The target is acyl carrier protein from Paenibacillus.

Target sequence: MNQNNLSQDINIIRELISSLSEPSRSIDSITTELAIENDLGIDSLQFIRFILEAEERLNRNIFNVENIAEIVTVGDIFELIQK

Starting nanobody (VHH), numbered sequentially along the chain: QVQLQESGGGLVQAGGSLRLSCAGSGRFFSVINVAWFRQAPGKEREFVSSIIFKKNMKVYRDSVKGRFTIARDNAANAVYLQMNSLKPEDTAVYYCAAITRDDRDPYWGQGTQVTVSS

Modelled complex:
Amino acid sequence: MNQNNLSQDINIIRELISSLSEPSRSIDSITTELAIENDLGIDSLQFIRFILEAEERLNRNIFNVENIAEIVTVGDIFELIQK
Amino acid sequence: QVQLQESGGGLVQAGGSLRLSCAGSGRFFSVINVAWFRQAPGKEREFVSSIIFKKNMKVYRDSVKGRFTIARDNAANAVYLQMNSLKPEDTAVYYCAAITRDDRDPYWGQGTQVTVSS
């Protein structure tokens, strides 16, 4: 993957997070230190929606049982998609 | 839309087993995930287990790993939670929940009581 595709992938992730946040947030406010559940209000059910939609839009098989358990922040997600 | 009904709860002695069933109807073909939650009186509802259909991925709360098993029966539009080696701390109302691709809000069952006596 080239760097332009990675930038697009990161933006797709921000869009998904923005749409699932409760209360809702603008894409620009989605920063790496924010916690998925505690800061963004994305509970375990909505997080399942996120991982499935992310893999579909990126056309990549990214998430598994082991790495899902380690995701706490937006930055953790960005680290996974950069690998 | 989607309707969910739990069954299989009851009273059991510590160390015993129960099998919960979450039966789905309506547009169950649109469901992407089924999860079990539980809630004891005066406590917040907590995640127990989930099965993600597309990935056939099964997730468990740490305190139930090795004791509980989640499984899907596609023919029956049902998800089961096999609960072995039950402990008094497992006492709660158990709820199944489903999310669909299209609907923002999850669908919930009415719950089934599980009581584990010492």
């Amino acid at each position: 993957m080239n760097q332009n595709n990675l930038s697009q992938d990161i933006n797709i992730i921000r869009e998904l997070i923005s749409s699932l946040s409760e209360p809702s947030r603008s894409i620009d406010s989605i920063t790496t230190e924010l916690a998925i559940e505690n800061d963004l209000g994305i509970d375990s059910l909505q997080f399942i929606r996120f991982i499935l939609e992310a893999e579909e839009r990126l056309n990549r098989n990214i998430f598994n049982v082991e790495n899902i358990a380690e995701i706490v922040t937006v930055g953790d997600i960005f680290e996974l998609i950069q690998k | 839309q989607v309707q969910l009904q739990e069954s299989g709860g009851g009273l059991v002695q510590a160390g015993g087993s129960l099998r919960l069933s979450c039966a789905g109807s309506g547009r169950f073909f649109s469901v992407i995930n089924v999860a079990w939650f539980r809630q004891a009186p005066g406590k917040e509802r907590e995640f127990v287990s989930s099965i993600i259909f597309k990935k056939n991925m099964k997730v468990y709360r740490d305190s139930v790993k090795g004791r509980f098993t989640i499984a899907r029966d596609n023919a029956a539009n049902a998800v089961y939670l096999q609960m072995n080696s039950l402990k008094p701390e497992d006492t709660a109302v158990y709820y199944c929940a489903a999310i669909t691709r299209d609907d923002r809000d999850p669908y919930w069952g009415q719950g089934t009581q599980v009581t584990v006596s010492s």

Every structure and binding outcome here comes from computation, not experiment.

## Variant 1

Relative to the starting nanobody, Ser30Asp with Lys58Ala and Ile99Leu was predicted to bind better. In CDR3, Ile99 had packed against target Leu45, Ile48 and Arg49, whereas Leu99 lay against Leu45 and Gln46. Position 30 made no stable contact with either side chain, and position 58 still only grazed target Val65. Leucine may have fitted the helix surface better, but the substitutions were not tested separately. This variant became the parent sequence.

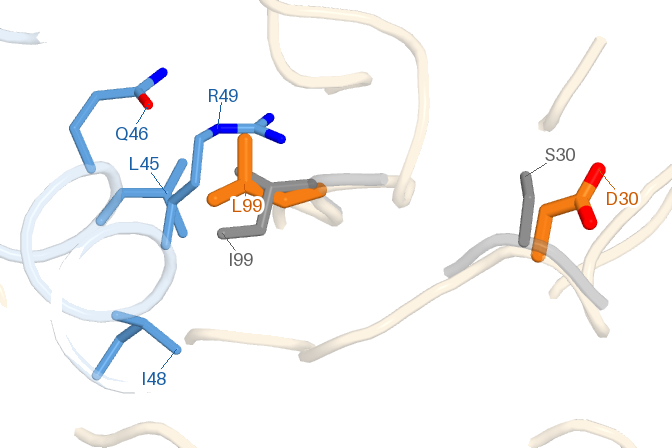
Ile99Leu and Ser30Asp with target Leu45, Gln46, Ile48 and Arg49, showing old side chains in gray, new ones in orange and target residues in blue. In every panel, a dashed line is a polar contact in that particular model; a bond that most other predictions lack is treated as absent in the text.

## Variant 2

Under Asn33Tyr and Asp103Arg, predicted affinity fell sharply. Asn33 in CDR1 had rested on target Ile48, and tyrosine reached Leu45 as well. Position 103 in CDR3 kept its backbone hydrogen bond to target Arg49. The ring may have crowded the interface, or the new positive charge may have been unwelcome beside Arg49. Both substitutions were dropped.

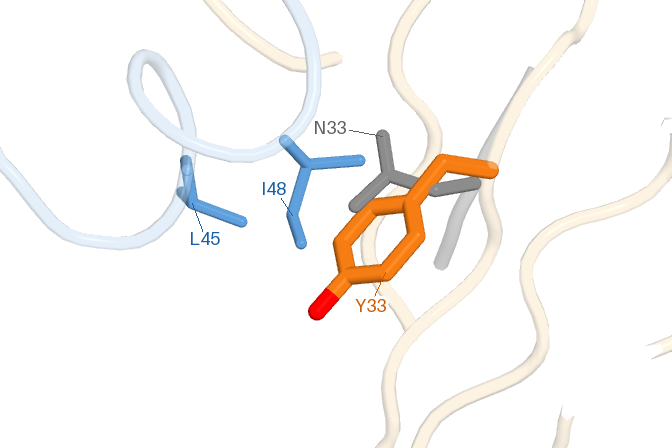
Asn33Tyr with target Leu45 and Ile48.

## Variant 3

With Ser50Trp and Lys55Tyr in CDR2, binding was likely to be much poorer. No reliable pose emerged, so the new contacts are unknown. Ser50 had only brushed target Ile48, but Lys55 had packed against target Leu52 and Glu55, formed a salt bridge with Glu55, and hydrogen-bonded to Asn61 and the Phe63 backbone. Tyrosine cannot supply that charge, and tryptophan may have been too bulky. The parent sequence stayed unchanged.

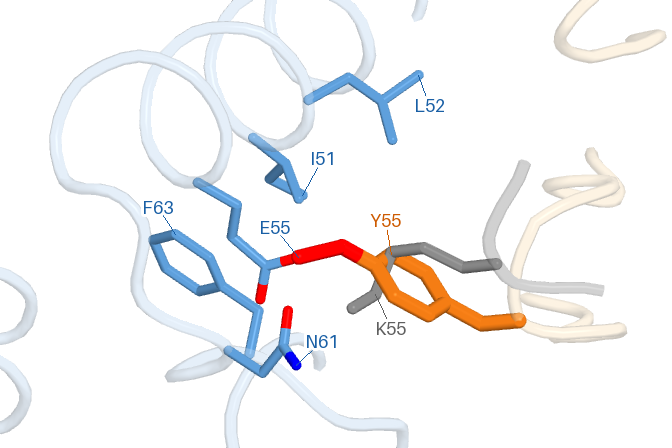
Lys55Tyr with target Ile51, Leu52, Glu55, Asn61 and Phe63.

## Variant 4

Compared with the parent sequence, Phe29Ser with Val59Leu probably bound better, according to the prediction. Val59 in CDR2 had hardly reached target Ile68, while the longer leucine packed against both Val65 and Ile68. Position 29 had no lasting contact before or after, and binder Lys55 lost its packing on target Glu55. Fuller coverage of the hydrophobic patch is a plausible explanation, though Ser29 may have contributed indirectly. Both substitutions were carried forward.

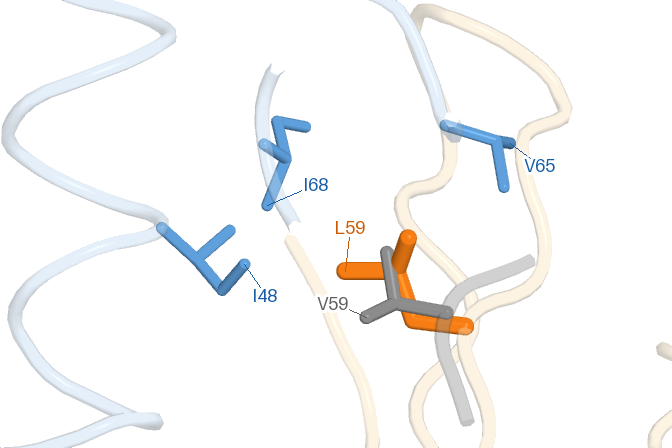
Val59Leu with target Ile48, Val65 and Ile68.

## Variant 5

Under Leu99Met and Arg101Gly in CDR3, computed affinity went down. Methionine exchanged leucine's contact with target Gln46 for Ile48 and Arg49 while keeping Leu45, much like the original isoleucine. Gly101 retained the backbone hydrogen bond to target Arg49. The contacts gave no clear cause, although both methionine and glycine add flexibility that can be costly on binding. Neither was kept.

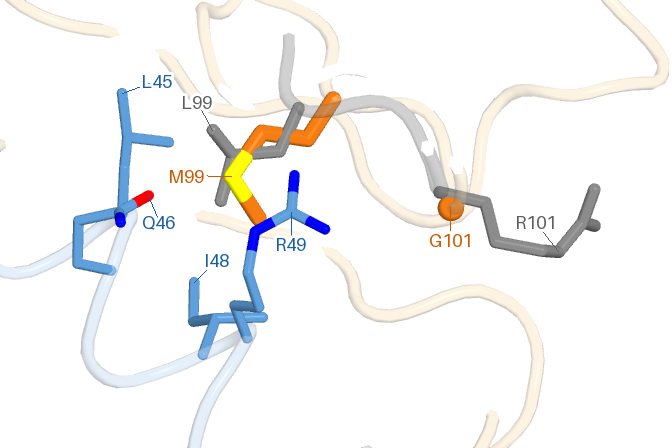
Leu99Met and Arg101Gly with target Leu45, Gln46, Ile48 and Arg49.

## Variant 6

With Ile52Met and Lys54Glu in CDR2, binding was expected to be comparable. Met52 kept isoleucine's packing on target Ile48 and Leu52 and added target Ile51, while Glu54 lost lysine's faint contact with Leu52. Elsewhere, binder Lys55 regained packing on target Glu55 and binder Leu99 picked up Ile48, but binder Arg104 lost its backbone hydrogen bond to Gln46. The gains and losses may have cancelled, and the parent sequence was retained.

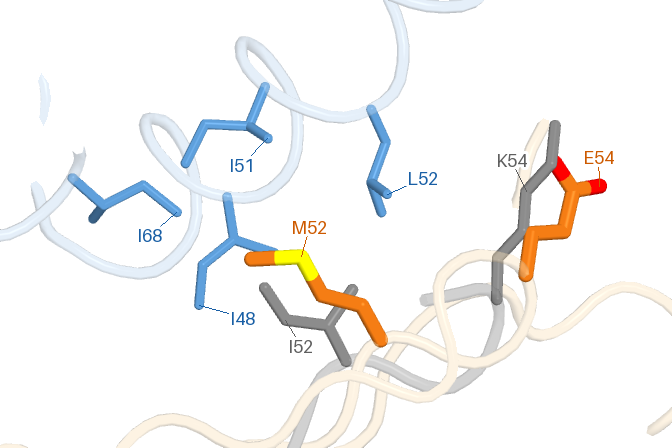
Ile52Met and Lys54Glu with target Ile48, Ile51, Leu52 and Ile68.

## Variant 7

Against the parent sequence, Ile52Thr with Asp103Thr was predicted to bind far worse. The smaller, more polar Thr52 still touched target Leu52 but no longer Ile48. Thr103 kept the backbone hydrogen bond to target Arg49, yet binder Arg101 and Arg104 lost theirs to Arg49 and Gln46, respectively. Binder Lys55 also came away from target Leu52. Thinner hydrophobic packing and a disturbed CDR3 may both have mattered, and the variant was set aside.

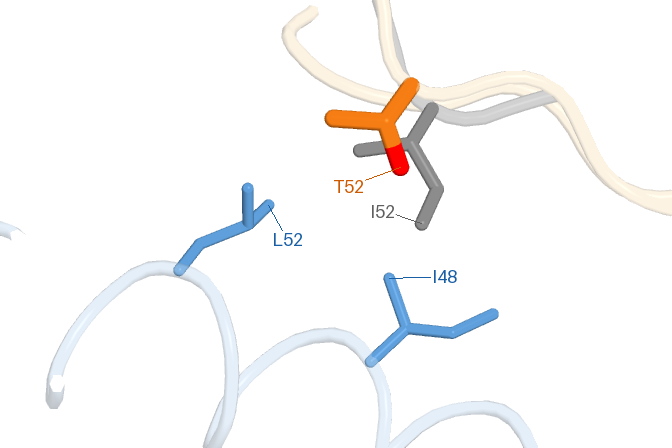
Ile52Thr with target Ile48 and Leu52.

## Variant 8

Under Lys55Tyr, Thr100Met and Pro106Asn, modelled affinity dropped steeply. Tyr55 offered only a hydrogen bond to target Glu55 in place of lysine's salt bridge, packing and bonds to Asn61 and Phe63. In CDR3, Met100 lost threonine's backbone hydrogen bond to target Arg49, while Asn106 packed on Leu45 as proline had.

Binder Arg101 also lost its bond to Arg49. Binder Arg104 gave up bonds to target Ser19 and Gln46 but gained a salt bridge with Glu53, and binder Leu99 reached Ile48. These gains apparently could not offset the damage to the polar networks, and nothing was kept.

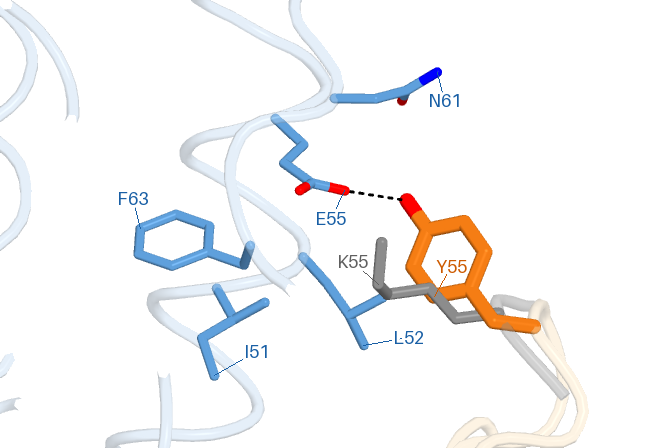
Lys55Tyr with target Ile51, Leu52, Glu55, Asn61 and Phe63.

## Variant 9

With Arg101Leu and Asp103Leu, binding was likely to be poorer. Leu101 only skimmed target Arg49, losing the backbone hydrogen bond, whereas Leu103 preserved its own. Binder Arg104 lost its bond to the target Ser19 backbone. Hydrophobic side chains may have shifted this polar stretch of CDR3, so that its backbone met the target less well. The parent sequence stood.

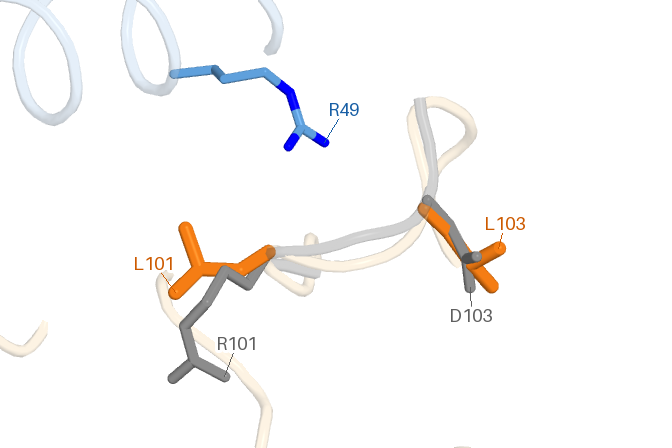
Arg101Leu and Asp103Leu with target Arg49.

## Variant 10

Relative to the parent sequence, Asn33Arg with Arg104His was predicted to bind much worse. The complex could not be modelled with confidence. Arg104 had formed a salt bridge with target Glu22 and hydrogen bonds to the Ser19 backbone and, through its own backbone, to Gln46. Histidine is shorter and mostly uncharged, so it probably could not reproduce this. Arg33, meanwhile, put bulk and charge where asparagine had met target Ile48. Both were discarded.

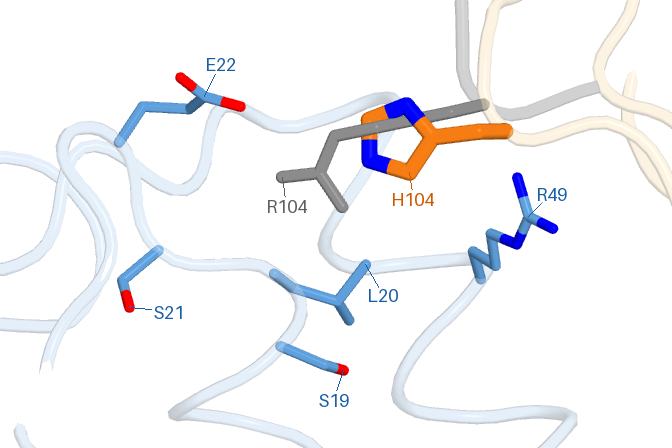
Arg104His with target Ser19, Leu20, Ser21, Glu22 and Arg49.

## Variant 11

Under Asn33Gly and Ala58Asn, predicted affinity went up. Glycine scarcely touched target Ile48, where asparagine had packed, and Asn58 remained as marginal to target Val65 as alanine had been. Binder Lys55 recovered its packing on target Glu55. Removing a polar side chain from beside Ile48 may have let the surfaces settle together, which would fit the poor predictions with tyrosine and arginine there, though Asn58 cannot be discounted. This became the new parent sequence.

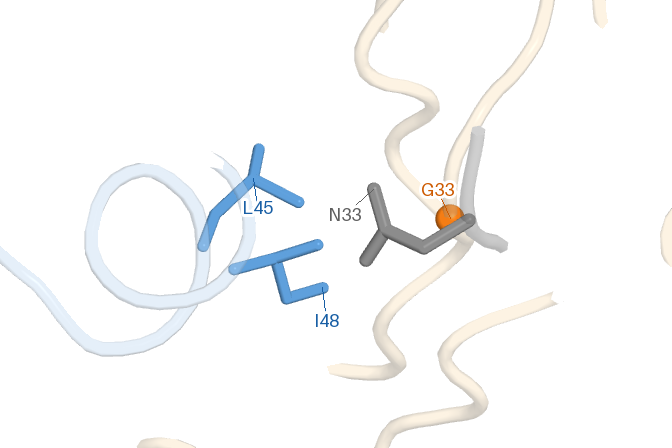
Asn33Gly with target Leu45 and Ile48.

## Variant 12

With Arg104Lys and Pro106Arg, binding was expected to be poorer. Lys104 merely packed on target Leu20, giving up arginine's salt bridge to Glu22 and its hydrogen bonds to Ser19, Gln46 and Arg49. Arg106 kept proline's contact with target Leu45 and added Gln46 and a salt bridge to Asp43. Positive charge alone seemed insufficient at position 104, although losing proline's rigidity may also have hurt. Neither substitution was adopted.

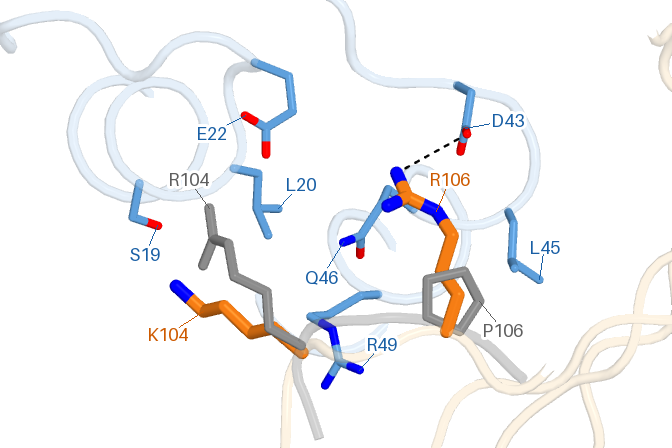
Arg104Lys and Pro106Arg with target Ser19, Leu20, Glu22, Asp43, Leu45, Gln46 and Arg49.

## Variant 13

Compared with the parent sequence, Gly33Asp with Ile51Leu was computed to bind worse. Asp33 packed on target Ile48, while Leu51 in CDR2 lost isoleucine's light touch on it. Binder Leu99 moved from target Gln46 to Ile48, and framework Trp108 gained packing on Leu45. However, binder Arg101 lost its hydrogen bond to target Arg49, and binder Arg104 its salt bridge to Glu22. A carboxylate against a hydrophobic surface was a plausible liability. The variant was dropped.

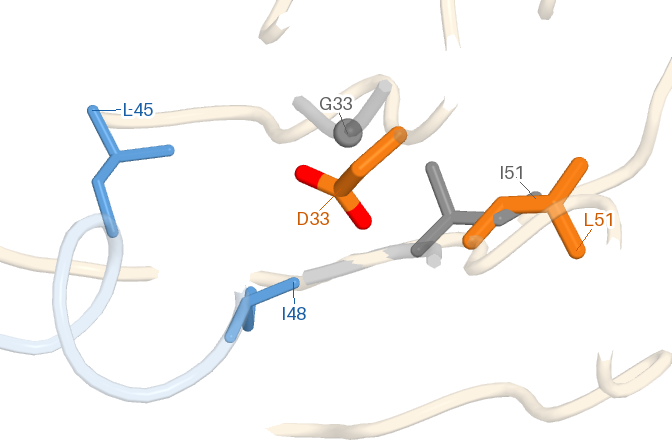
Gly33Asp and Ile51Leu with target Leu45 and Ile48.

## Variant 14

Under Ile52His, Lys54Met and Lys55Thr, predicted affinity fell a long way. His52 held on to target Ile48 but lost Leu52, which Met54 packed against just as Lys54 did in the parent sequence. The short Thr55 only grazed target Leu52 and Glu55, with none of lysine's polar bonds. CDR2 had probably lost both hydrophobic fit and its charged anchor, and the parent sequence was retained.

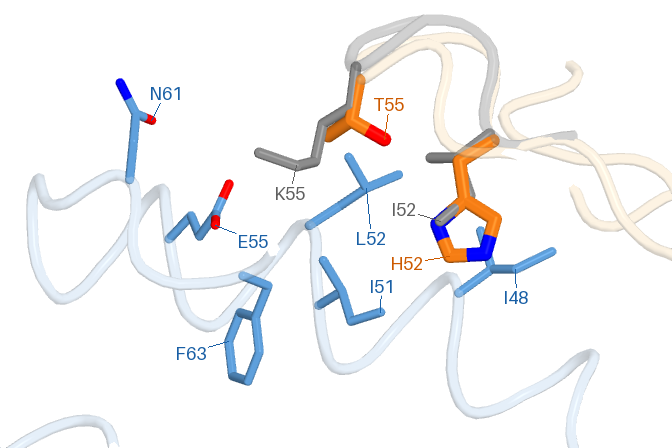
Lys55Thr and Ile52His with target Ile48, Ile51, Leu52, Glu55, Asn61 and Phe63.

## Variant 15

With Lys54Tyr, Thr100Val and Asp103Gln, binding was likely to be poorer. Tyr54 packed on target Leu52 like lysine, and positions 100 and 103 kept their backbone hydrogen bonds to target Arg49, so the contacts did not explain the decline. Every replacement of Asp103 had come in a variant predicted to be weaker, hinting that its negative charge helped near Arg49, but it was never changed alone. None of these substitutions was kept.

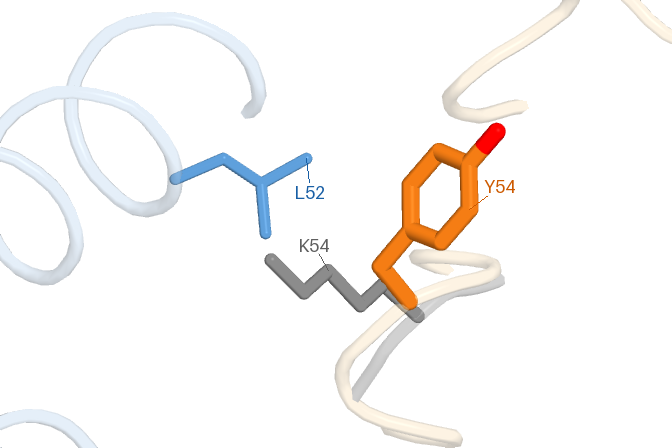
Lys54Tyr with target Leu52.

## Variant 16

Relative to the parent sequence, Ile51Val with Arg101Gly was predicted to bind about the same. Val51 brushed target Ile48 as isoleucine had, and Gly101 maintained the backbone hydrogen bond to target Arg49. The Arg101 side chain therefore looked dispensable, which points tentatively to Leu99Met as the problem in variant 5. The parent sequence stayed as it was.

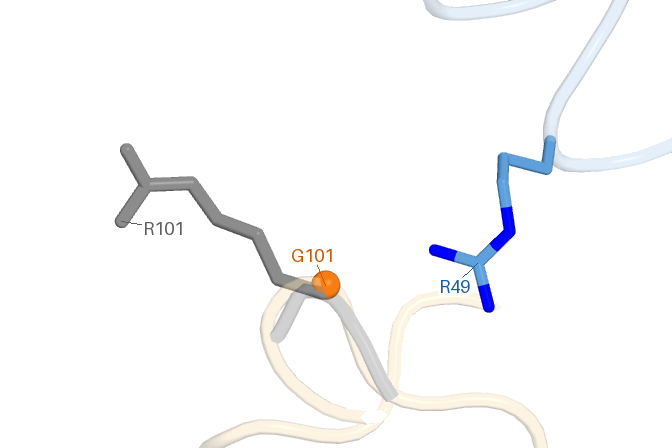
Arg101Gly with target Arg49.

## The final design and what the target favors

Variant 11 was the best overall and was predicted to bind far better than the starting nanobody, with a confidently modelled interface. It carried Phe29Ser, Ser30Asp, Asn33Gly, Lys58Asn, Val59Leu and Ile99Leu.

Final sequence: QVQLQESGGGLVQAGGSLRLSCAGSGRFSDVIGVAWFRQAPGKEREFVSSIIFKKNMNLYRDSVKGRFTIARDNAANAVYLQMNSLKPEDTAVYYCAALTRDDRDPYWGQGTQVTVSS

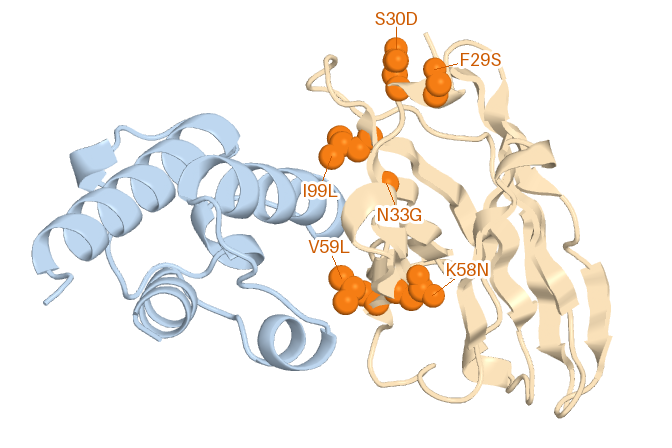
The whole final complex, with the target in pale blue, the binder in pale orange and side chains that differ from the start as orange spheres.

Because substitutions always came in groups, preferences at individual positions remain inferences. The predictions favored hydrophobic coverage of the target's helices. Binder Phe37, Leu99 and Pro106 covered target Leu45, binder Ile32 and Ile52 covered target Leu52, and binder Met57 and Leu59 covered target Val65 and Ile68. Binder position 52 also met target Ile48 and appeared to need a sizeable nonpolar side chain, either isoleucine or methionine. Position 33, beside the same Ile48, did best as glycine.

Around this core, the predictions favored long, positively charged anchors: binder Lys55 for target Glu55, Asn61 and Phe63, and binder Arg104 for target Glu22 and Ser19. They also favored a CDR3 whose backbone at positions 100, 101, 103 and 104 could hydrogen-bond to target Arg49, preferably with aspartate at 103. The changes to avoid, on these predictions, were bulk or charge at binder position 33, polar residues at 52, and any replacement of Lys55 or Arg104, even one that preserved the charge at 104.